# A nanobody against a Vibrio BIG2 domain

The starting design was a 114-residue nanobody set against a patch of strands and loops on a BIG2 domain-containing protein from Vibrio mediterranei. Nothing was measured in the laboratory: all structures and outcomes here are computational predictions.

Target, possibly a single domain of the protein: MTHAVLTTIQMTPALGSVAQNQAEALTAIATYSDTSSSNVTHSVAWISRDNNIVTVTSEGVLTAVREGTTAITAIKDGIISNEADVHVC

Starting nanobody: QVQLQESGGGLVQAGGSLRLSCAASGSSIDNDFVGWYRQAPGKQREFVAISDRVNPVYAGSVKGRFTISRDNAKNTVYLQMNSLEPEDTAVYYCNVYRDYTYYWGQGTQVTVSA

Predicted structure:
């Protein structure tokens, strides 16, 4: 019996510019090989590509720390989500 | 383009350790996600570990036993495998993820005997 495997992760919302010290809540939706989907926001690893610019909690809450540009992504079972580019002003 | 070459596989008794290496050439991997996957015969390729420069993530079956690391000066990725079990027997592939594209090595065989 073959069980469903994770195929994609979509992170939302798309981000653009975020003011310093503002927080944003992110959501991760997984799609599986049997075409089902689920909210995996609390089970993905949230990654900031530069924690000096933006931090993100294990619950998907982003905080803008310092002026600059970086990206956020989510990872589960080796699947890497889209990247959200974030510009902190 | 990046080219990947794994080494360090072999035969080991259960409970033993191995360290796999993956040398990257062609371009720097400094800003990439790097990872290790494995495939046992007749099975789908399975995620083992992935990391950017500082944030490692592991499959549950290997957490606490395996450690991914990299040496960006040598453009090389490592997988330290401790407390090996027969279920860890597989071909291990290193991987670089860049610009929505996965780049794969040729694989190295790891065999864990009871």
């Amino acid at each position: 019996m073959t069980h469903a495997v994770l195929t994609t992760i979509q992170m939302t919302p798309a981000l653009g510019s975020v003011a310093q010290n503002q927080a944003e809540a992110l959501t991760a939706i997984a799609t599986y090989s049997d075409t089902s989907s689920s909210n995996v926001t609390h089970s993905v690893a949230w990654i900031s590509r530069d924690n000096n610019i933006v931090t993100v909690t294990s619950e998907g809450v982003l905080t803008a720390v310092r002026e600059g540009t970086t990206a956020i992504t989510a990872i589960k079972d080796g699947i890497i989500s889209n990247e959200a580019d974030v510009h902190v002003c | 383009q990046v080219q990947l070459q794994e080494s360090g596989g072999g035969l080991v008794q259960a409970g033993g350790s191995l360290r796999l290496s993956c040398a990257a050439s062609g371009s720097s991997i400094d800003n990439d996600f790097v990872g290790w996957y494995r495939q046992a015969p007749g099975k789908q390729r399975e995620f083992v570990a992935i990391s950017d420069r500082v944030n490692p993530v592991y499959a549950g079956s290997v957490k606490g036993r395996f450690t991914i690391s990299r040496d960006n000066a040598k453009n090389t990725v490592y997988l330290q495998m401790n407390s090996l079990e027969p279920e860890d027997t597989a071909v291990y592939y290193c991987n670089v993820y860049r610009d929505y594209t996965y780049y794969w090595g040729q694989g190295t065989q790891v065999t864990v005997s009871a």

Residues are numbered sequentially along each chain, without an antibody numbering scheme.

The binder's Phe33, in CDR1, lay across the target's Ile47, Thr73, Ile75 and Ile80. From CDR2, Ile50 met the target's Ile75 and Ile80, Asn55 its Ile47 and Val57 its Ala45, while Tyr97 of CDR3 also leaned on Ile80. The target's Arg49 formed a salt bridge with the binder's Asp52 and a hydrogen bond with the backbone of its Asn31. In the framework, Tyr37 hydrogen-bonded to the backbone of the target's Gly78, and Phe47 rested against Asp77 and Gly78.

Each design carried one mutation in the binder and was compared with the parent sequence, meaning the best one up to that point.

## CDR2 and the target's Ala45 to Arg49

N55Q lengthened the amide side chain that rested on the target's Ile47. The predicted effect was negative. No reliable pose emerged, so the idea that the extra methylene fitted poorly remained a conjecture.

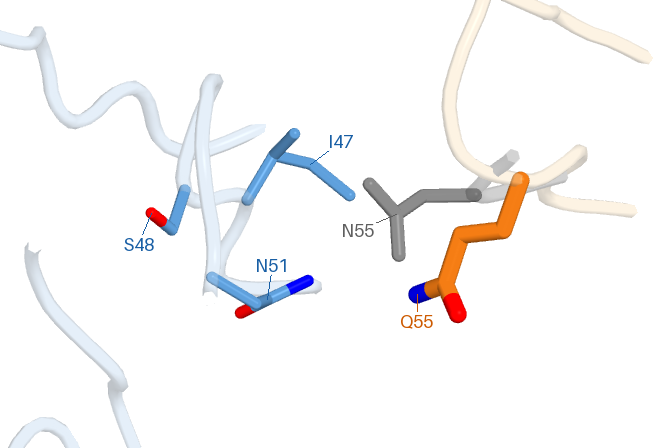
N55Q beside the target's Ile47, Ser48 and Asn51, with the old side chain in gray, the new one in orange and target residues in blue. Each close-up shows one of several predicted models, with close polar atoms joined by dashes; the text counts only contacts that most of the models share.

V57Y put a large aromatic ring where valine had touched the target's Ala45. The modelled interaction got weaker. The complex could not be placed with confidence; perhaps the site had room only for a small group.

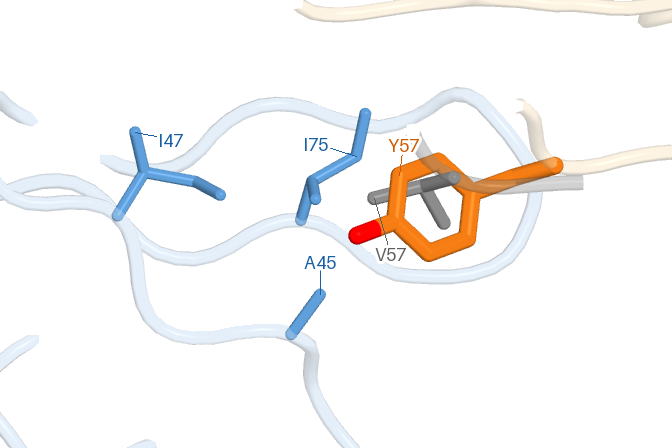
V57Y with the target's Ala45, Ile47 and Ile75.

D52Y removed the carboxylate paired with the target's Arg49. The predicted effect was neutral. Tyrosine hydrogen-bonded to Arg49 and lay against both it and Ile47, which plausibly made up for the salt bridge.

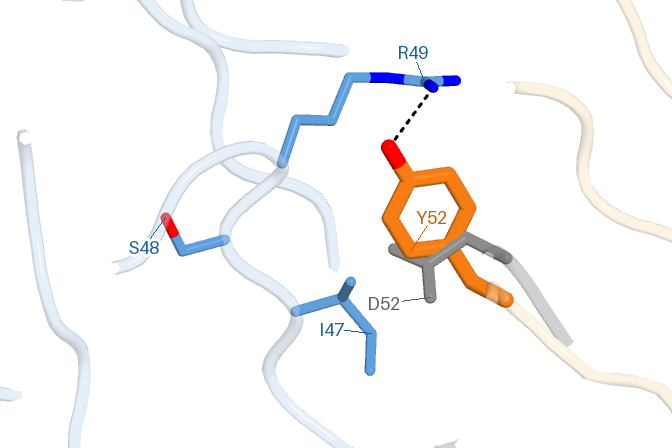
D52Y with the target's Ile47, Ser48 and Arg49.

P56K replaced a proline that had no lasting contact with the target. It was predicted to stabilize the complex, and this design became the parent sequence. Lysine made no lasting contact either, leaving the gain unexplained, although removing proline can let a loop's backbone settle differently.

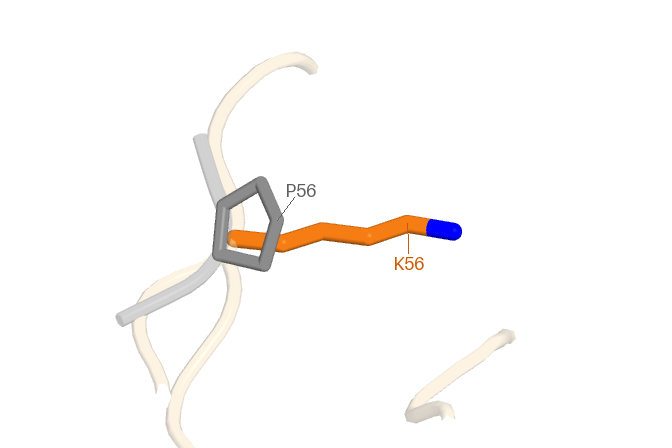
P56K, with no target residue near enough to be drawn.

N55Q was tested on this new parent, where Asn55 both touched the target's Ile47 and hydrogen-bonded to the backbone of Ser48. The modelled interaction weakened. Once more the pose was uncertain, but a backbone hydrogen bond demands precise geometry, which the shorter amide may have met more easily.

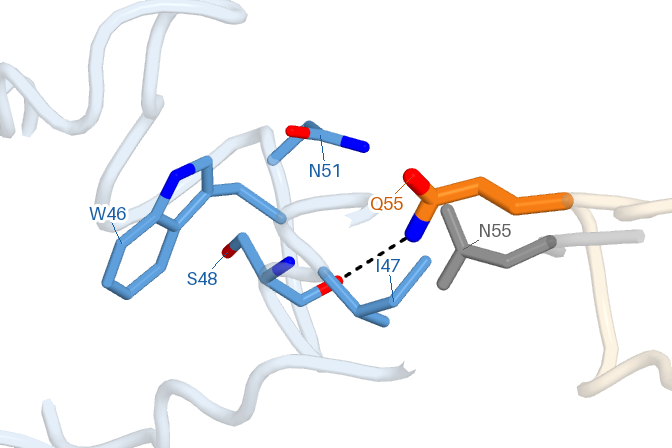
N55Q with the target's Trp46, Ile47, Ser48 and Asn51.

## The isoleucine patch and its rim

I50Y exchanged an aliphatic side chain, nestled against the target's Ile75 and Ile80, for a phenol. It was predicted to destabilize the complex greatly. No trustworthy pose was found. A long, rigid ring with a polar tip probably suited this nonpolar spot poorly.

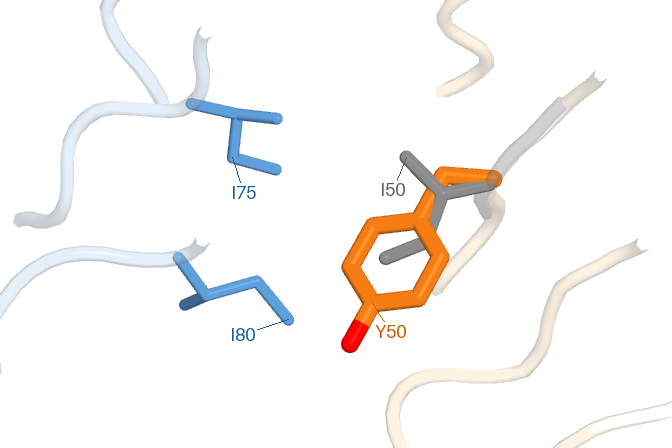
I50Y, overlaid on the parent's pose, with the target's Ile75 and Ile80.

F33L shrank the residue that spanned the target's Arg49, Thr73, Ile75 and Ile80 in this parent. Here the predicted effect was negative, and the binder's placement became doubtful. Leucine is also hydrophobic, but it may have been unable to cover the same surface as a flat ring.

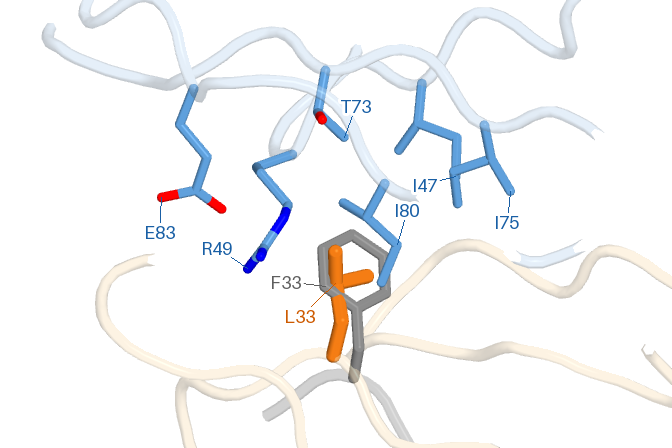
F33L with the target's Ile47, Arg49, Thr73, Ile75, Ile80 and Glu83.

V54G deleted a side chain that only grazed the target's Ser48 and Asn51. The modelled interaction was essentially unchanged. Glycine made no persistent contact, suggesting that valine had contributed little.

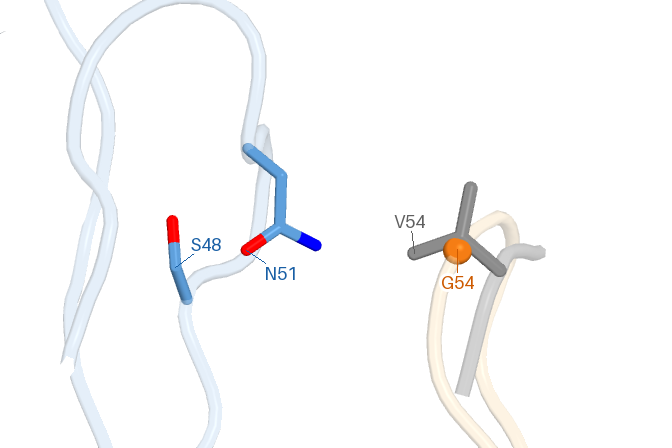
V54G with the target's Ser48 and Asn51.

Y97W enlarged the CDR3 ring that leaned on the target's Ile80. The modelled interaction got stronger, and the mutation joined P56K in the parent sequence. Tryptophan kept Ile80 and also reached Glu83, while the binder's Tyr100 gained a hydrogen bond to the Glu83 backbone. The broader indole seemed to seat CDR3 more fully on this loop.

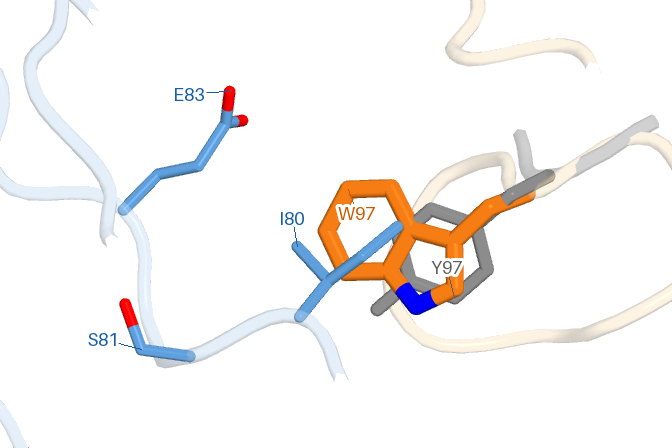
Y97W with the target's Ile80, Ser81 and Glu83.

## Around the target's Arg49

D52Y was revisited with Trp97 present, replacing an aspartate that both lay against the target's Arg49 and formed a salt bridge with it. The prediction showed no real change. Tyrosine touched and hydrogen-bonded to Arg49, and the binder's Arg53 gained a hydrogen bond to the Arg49 backbone. However, the binder's Tyr37 stopped packing against Gly78 and its Asn55 lost the bond to Ser48, so gains and losses apparently cancelled.

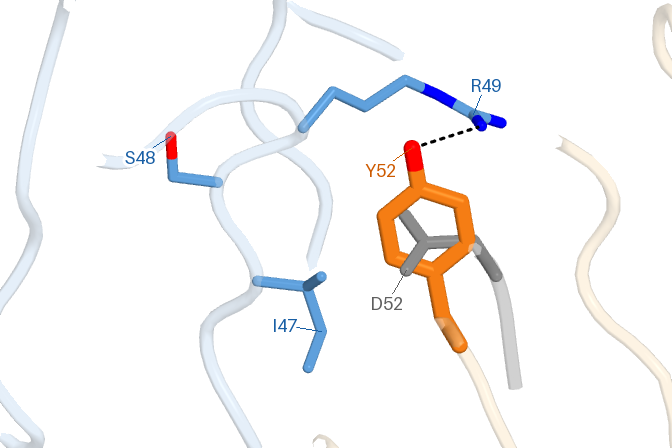
D52Y with the target's Ile47, Ser48 and Arg49.

N55Q, on the same parent, altered the residue holding the target's Ile47 and the Ser48 backbone. It was predicted to destabilize the complex. This time a pose was available: glutamine kept both contacts, but the binder's Asp52 no longer packed against Arg49. The longer side chain may have kept its own partners at its neighbour's expense.

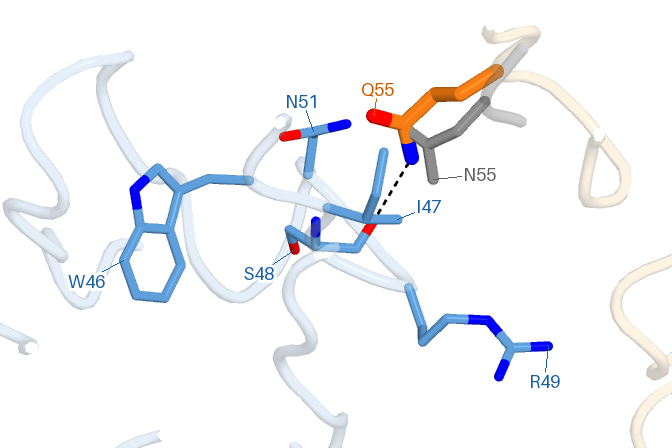
N55Q with the target's Trp46, Ile47, Ser48, Arg49 and Asn51.

D32Y changed a CDR1 aspartate that only brushed the target's Arg49. A negative effect was predicted. Tyrosine found no steady partner, and the contacts offered little explanation, though a negative charge near the arginine may have helped from a distance.

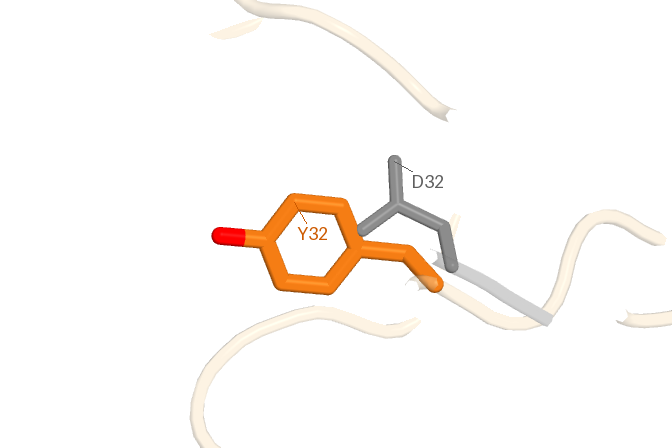
D32Y, with no target residue near enough to be drawn.

## CDR3 and the edges of the interface

Y102V shortened a CDR3 residue that skimmed the target's Gly78, Ile79 and Ile80. The modelled interaction grew weaker. Valine made no regular contact, the binder's Trp97 traded Glu83 for Ile79, and its Val57 came away from Ala45. Even a lightly touching side chain may therefore have helped to position the others.

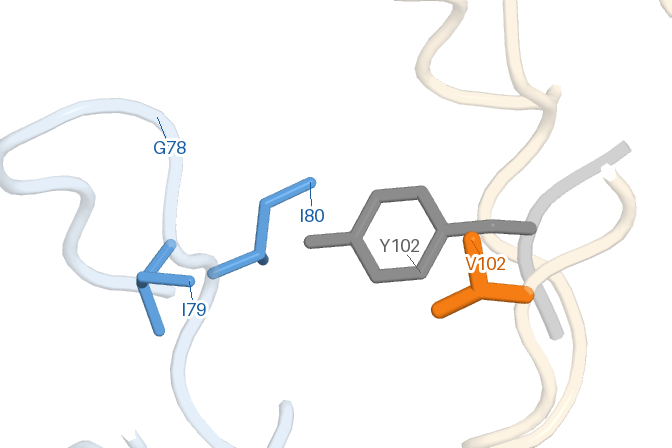
Y102V with the target's Gly78, Ile79 and Ile80.

V54L extended the CDR2 valine that lay at the fringe of the target's Ser48, Arg49 and Asn51. The predicted effect was negligible. Leucine reached the target's Asp50, but a nonpolar group has little to offer a carboxylate. Together with the glycine result, this suggested a tolerant position.

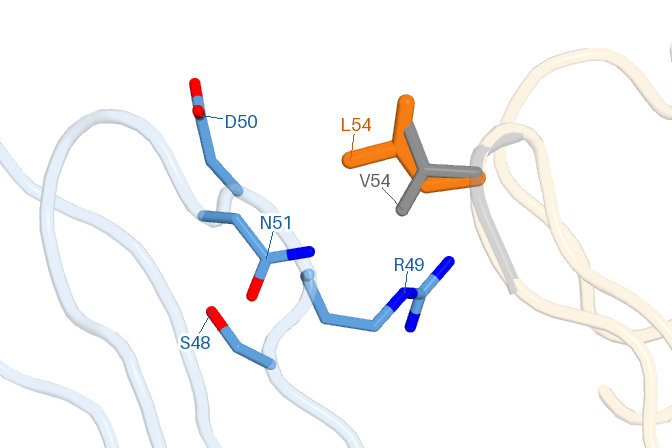
V54L with the target's Ser48, Arg49, Asp50 and Asn51.

W97Q substituted a flexible amide for the indole lying on the target's Ile80 and Glu83. The predicted effect was strongly negative. Glutamine retained only Ile80, and the binder's Phe33 lost its contact with Ile47. Tryptophan, tyrosine and glutamine thus fell in order of aromatic surface, which was probably what this site rewarded.

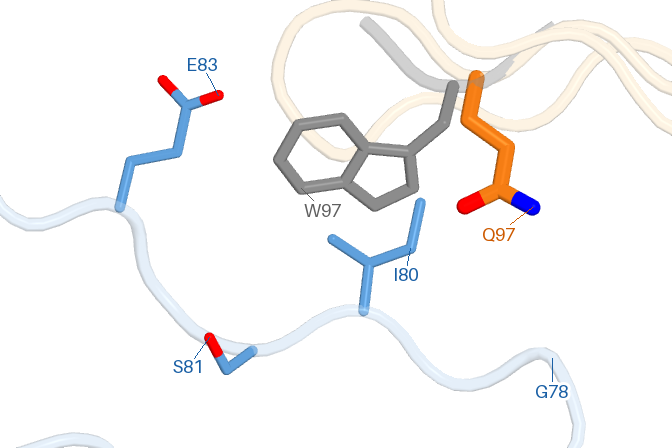
W97Q with the target's Gly78, Ile80, Ser81 and Glu83.

Y102R placed a long, positively charged side chain where tyrosine had skimmed the target's Gly78 to Ile80. The predicted effect was positive, and the mutation was carried forward with P56K and Y97W. Arginine hydrogen-bonded to the backbone of Gly78. Its reach and its donor groups likely turned a glancing contact into a specific one.

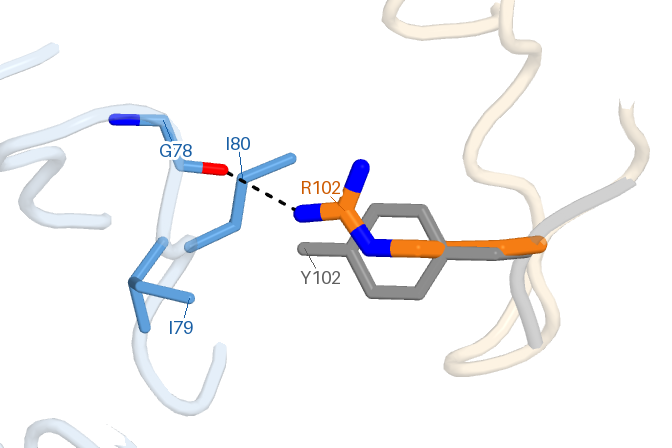
Y102R with the target's Gly78, Ile79 and Ile80.

## The backbone contacts at Ser48 and Gly78

N55Q was made in the Arg102 parent, whose Asn55 still engaged the target's Ile47 and the Ser48 backbone. The modelled interaction got much weaker. As before, glutamine preserved those contacts while the binder's Asp52 lost its packing against Arg49. The repeat supported a local strain from the extra length, though the contacts did not explain the larger penalty.

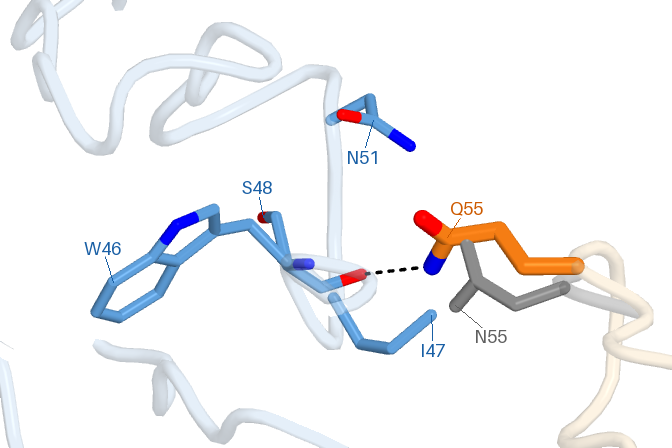
N55Q with the target's Trp46, Ile47, Ser48 and Asn51.

R102I swapped the arginine bonded to the target's Gly78 backbone for a branched hydrocarbon. This was predicted to destabilize the complex severely. Isoleucine had no stable contact, the binder's Trp97 shifted from Glu83 to Ile79, and its Tyr100 lost both its packing on Asn82 and its bond to the Glu83 backbone. Valine had caused the same tryptophan shift, so β-branched nonpolar residues here seemed to unsettle CDR3.

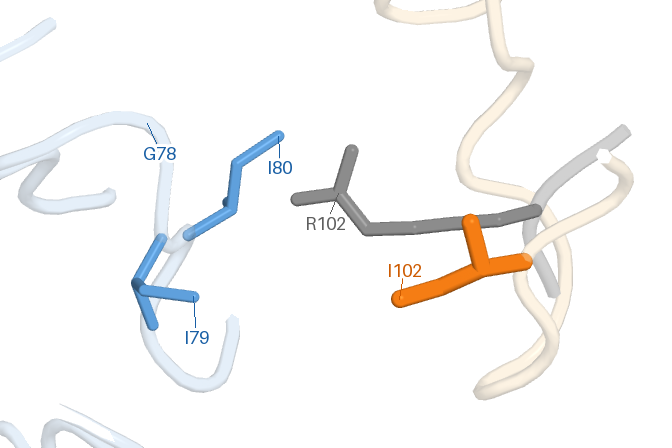
R102I with the target's Gly78, Ile79 and Ile80.

N55F introduced a phenyl ring in place of the amide that met the target's Ile47 and the Ser48 backbone. The predicted effect was large and negative, with no dependable pose. Phenylalanine's side chain cannot form that hydrogen bond and, like glutamine, was probably too big for the site.

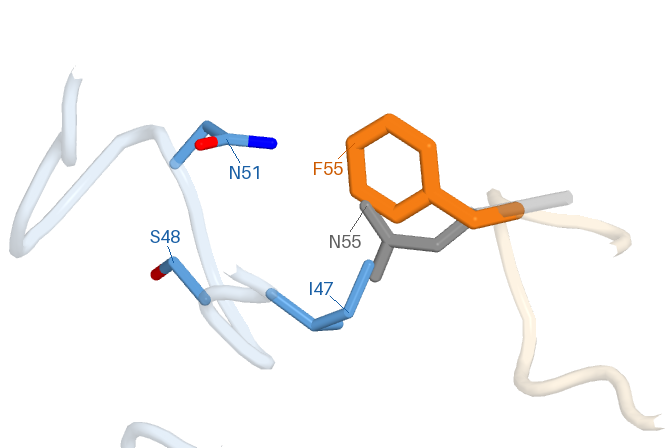
N55F with the target's Ile47, Ser48 and Asn51.

## What this target wants from a binder

The best design combined P56K, Y97W and Y102R. Its modelled interaction was much stronger than that of the starting design, although its interface was predicted with only moderate confidence.

Final nanobody: QVQLQESGGGLVQAGGSLRLSCAASGSSIDNDFVGWYRQAPGKQREFVAISDRVNKVYAGSVKGRFTISRDNAKNTVYLQMNSLEPEDTAVYYCNVWRDYTRYWGQGTQVTVSA

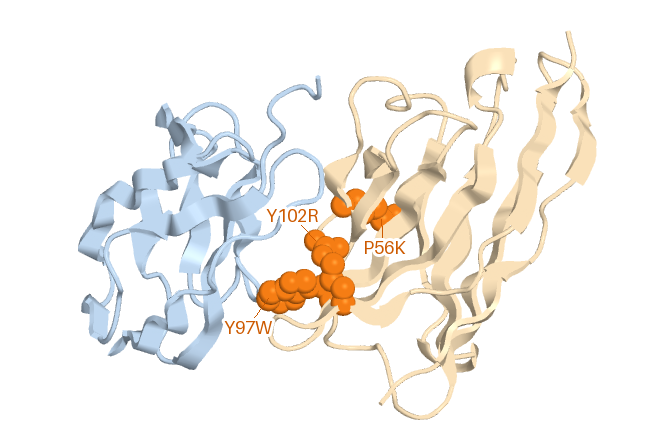
The final complex, with the target in pale blue, the binder in pale orange and the side chains that differ from the start as orange spheres.

The predictions favored a closely fitted hydrophobic centre over the target's Ile47, Ile75 and Ile80: an aromatic ring at binder position 33, an aliphatic residue at 50 and a broad indole at 97, extending to the target's Glu83. A small valine at 57 suited the target's Ala45.

Around that centre, they favored hydrogen bonds to the target's backbone, from the binder's short Asn55 to Ser48, its long Arg102 to Gly78 and its Tyr100 to Glu83. The framework's Tyr37 and Phe47 also stayed at the Gly78 loop but, like Tyr100, were never varied. The target's Arg49 accepted aspartate or tyrosine at binder position 52 about equally, and position 54 tolerated both glycine and leucine. Lysine was preferred to proline at 56, and aspartate to tyrosine at 32, for reasons that remained unclear.

The changes to avoid, by these predictions, were added bulk at binder positions 50, 55 and 57, loss of the aromatic ring at 33 or 97, and β-branched nonpolar residues at 102.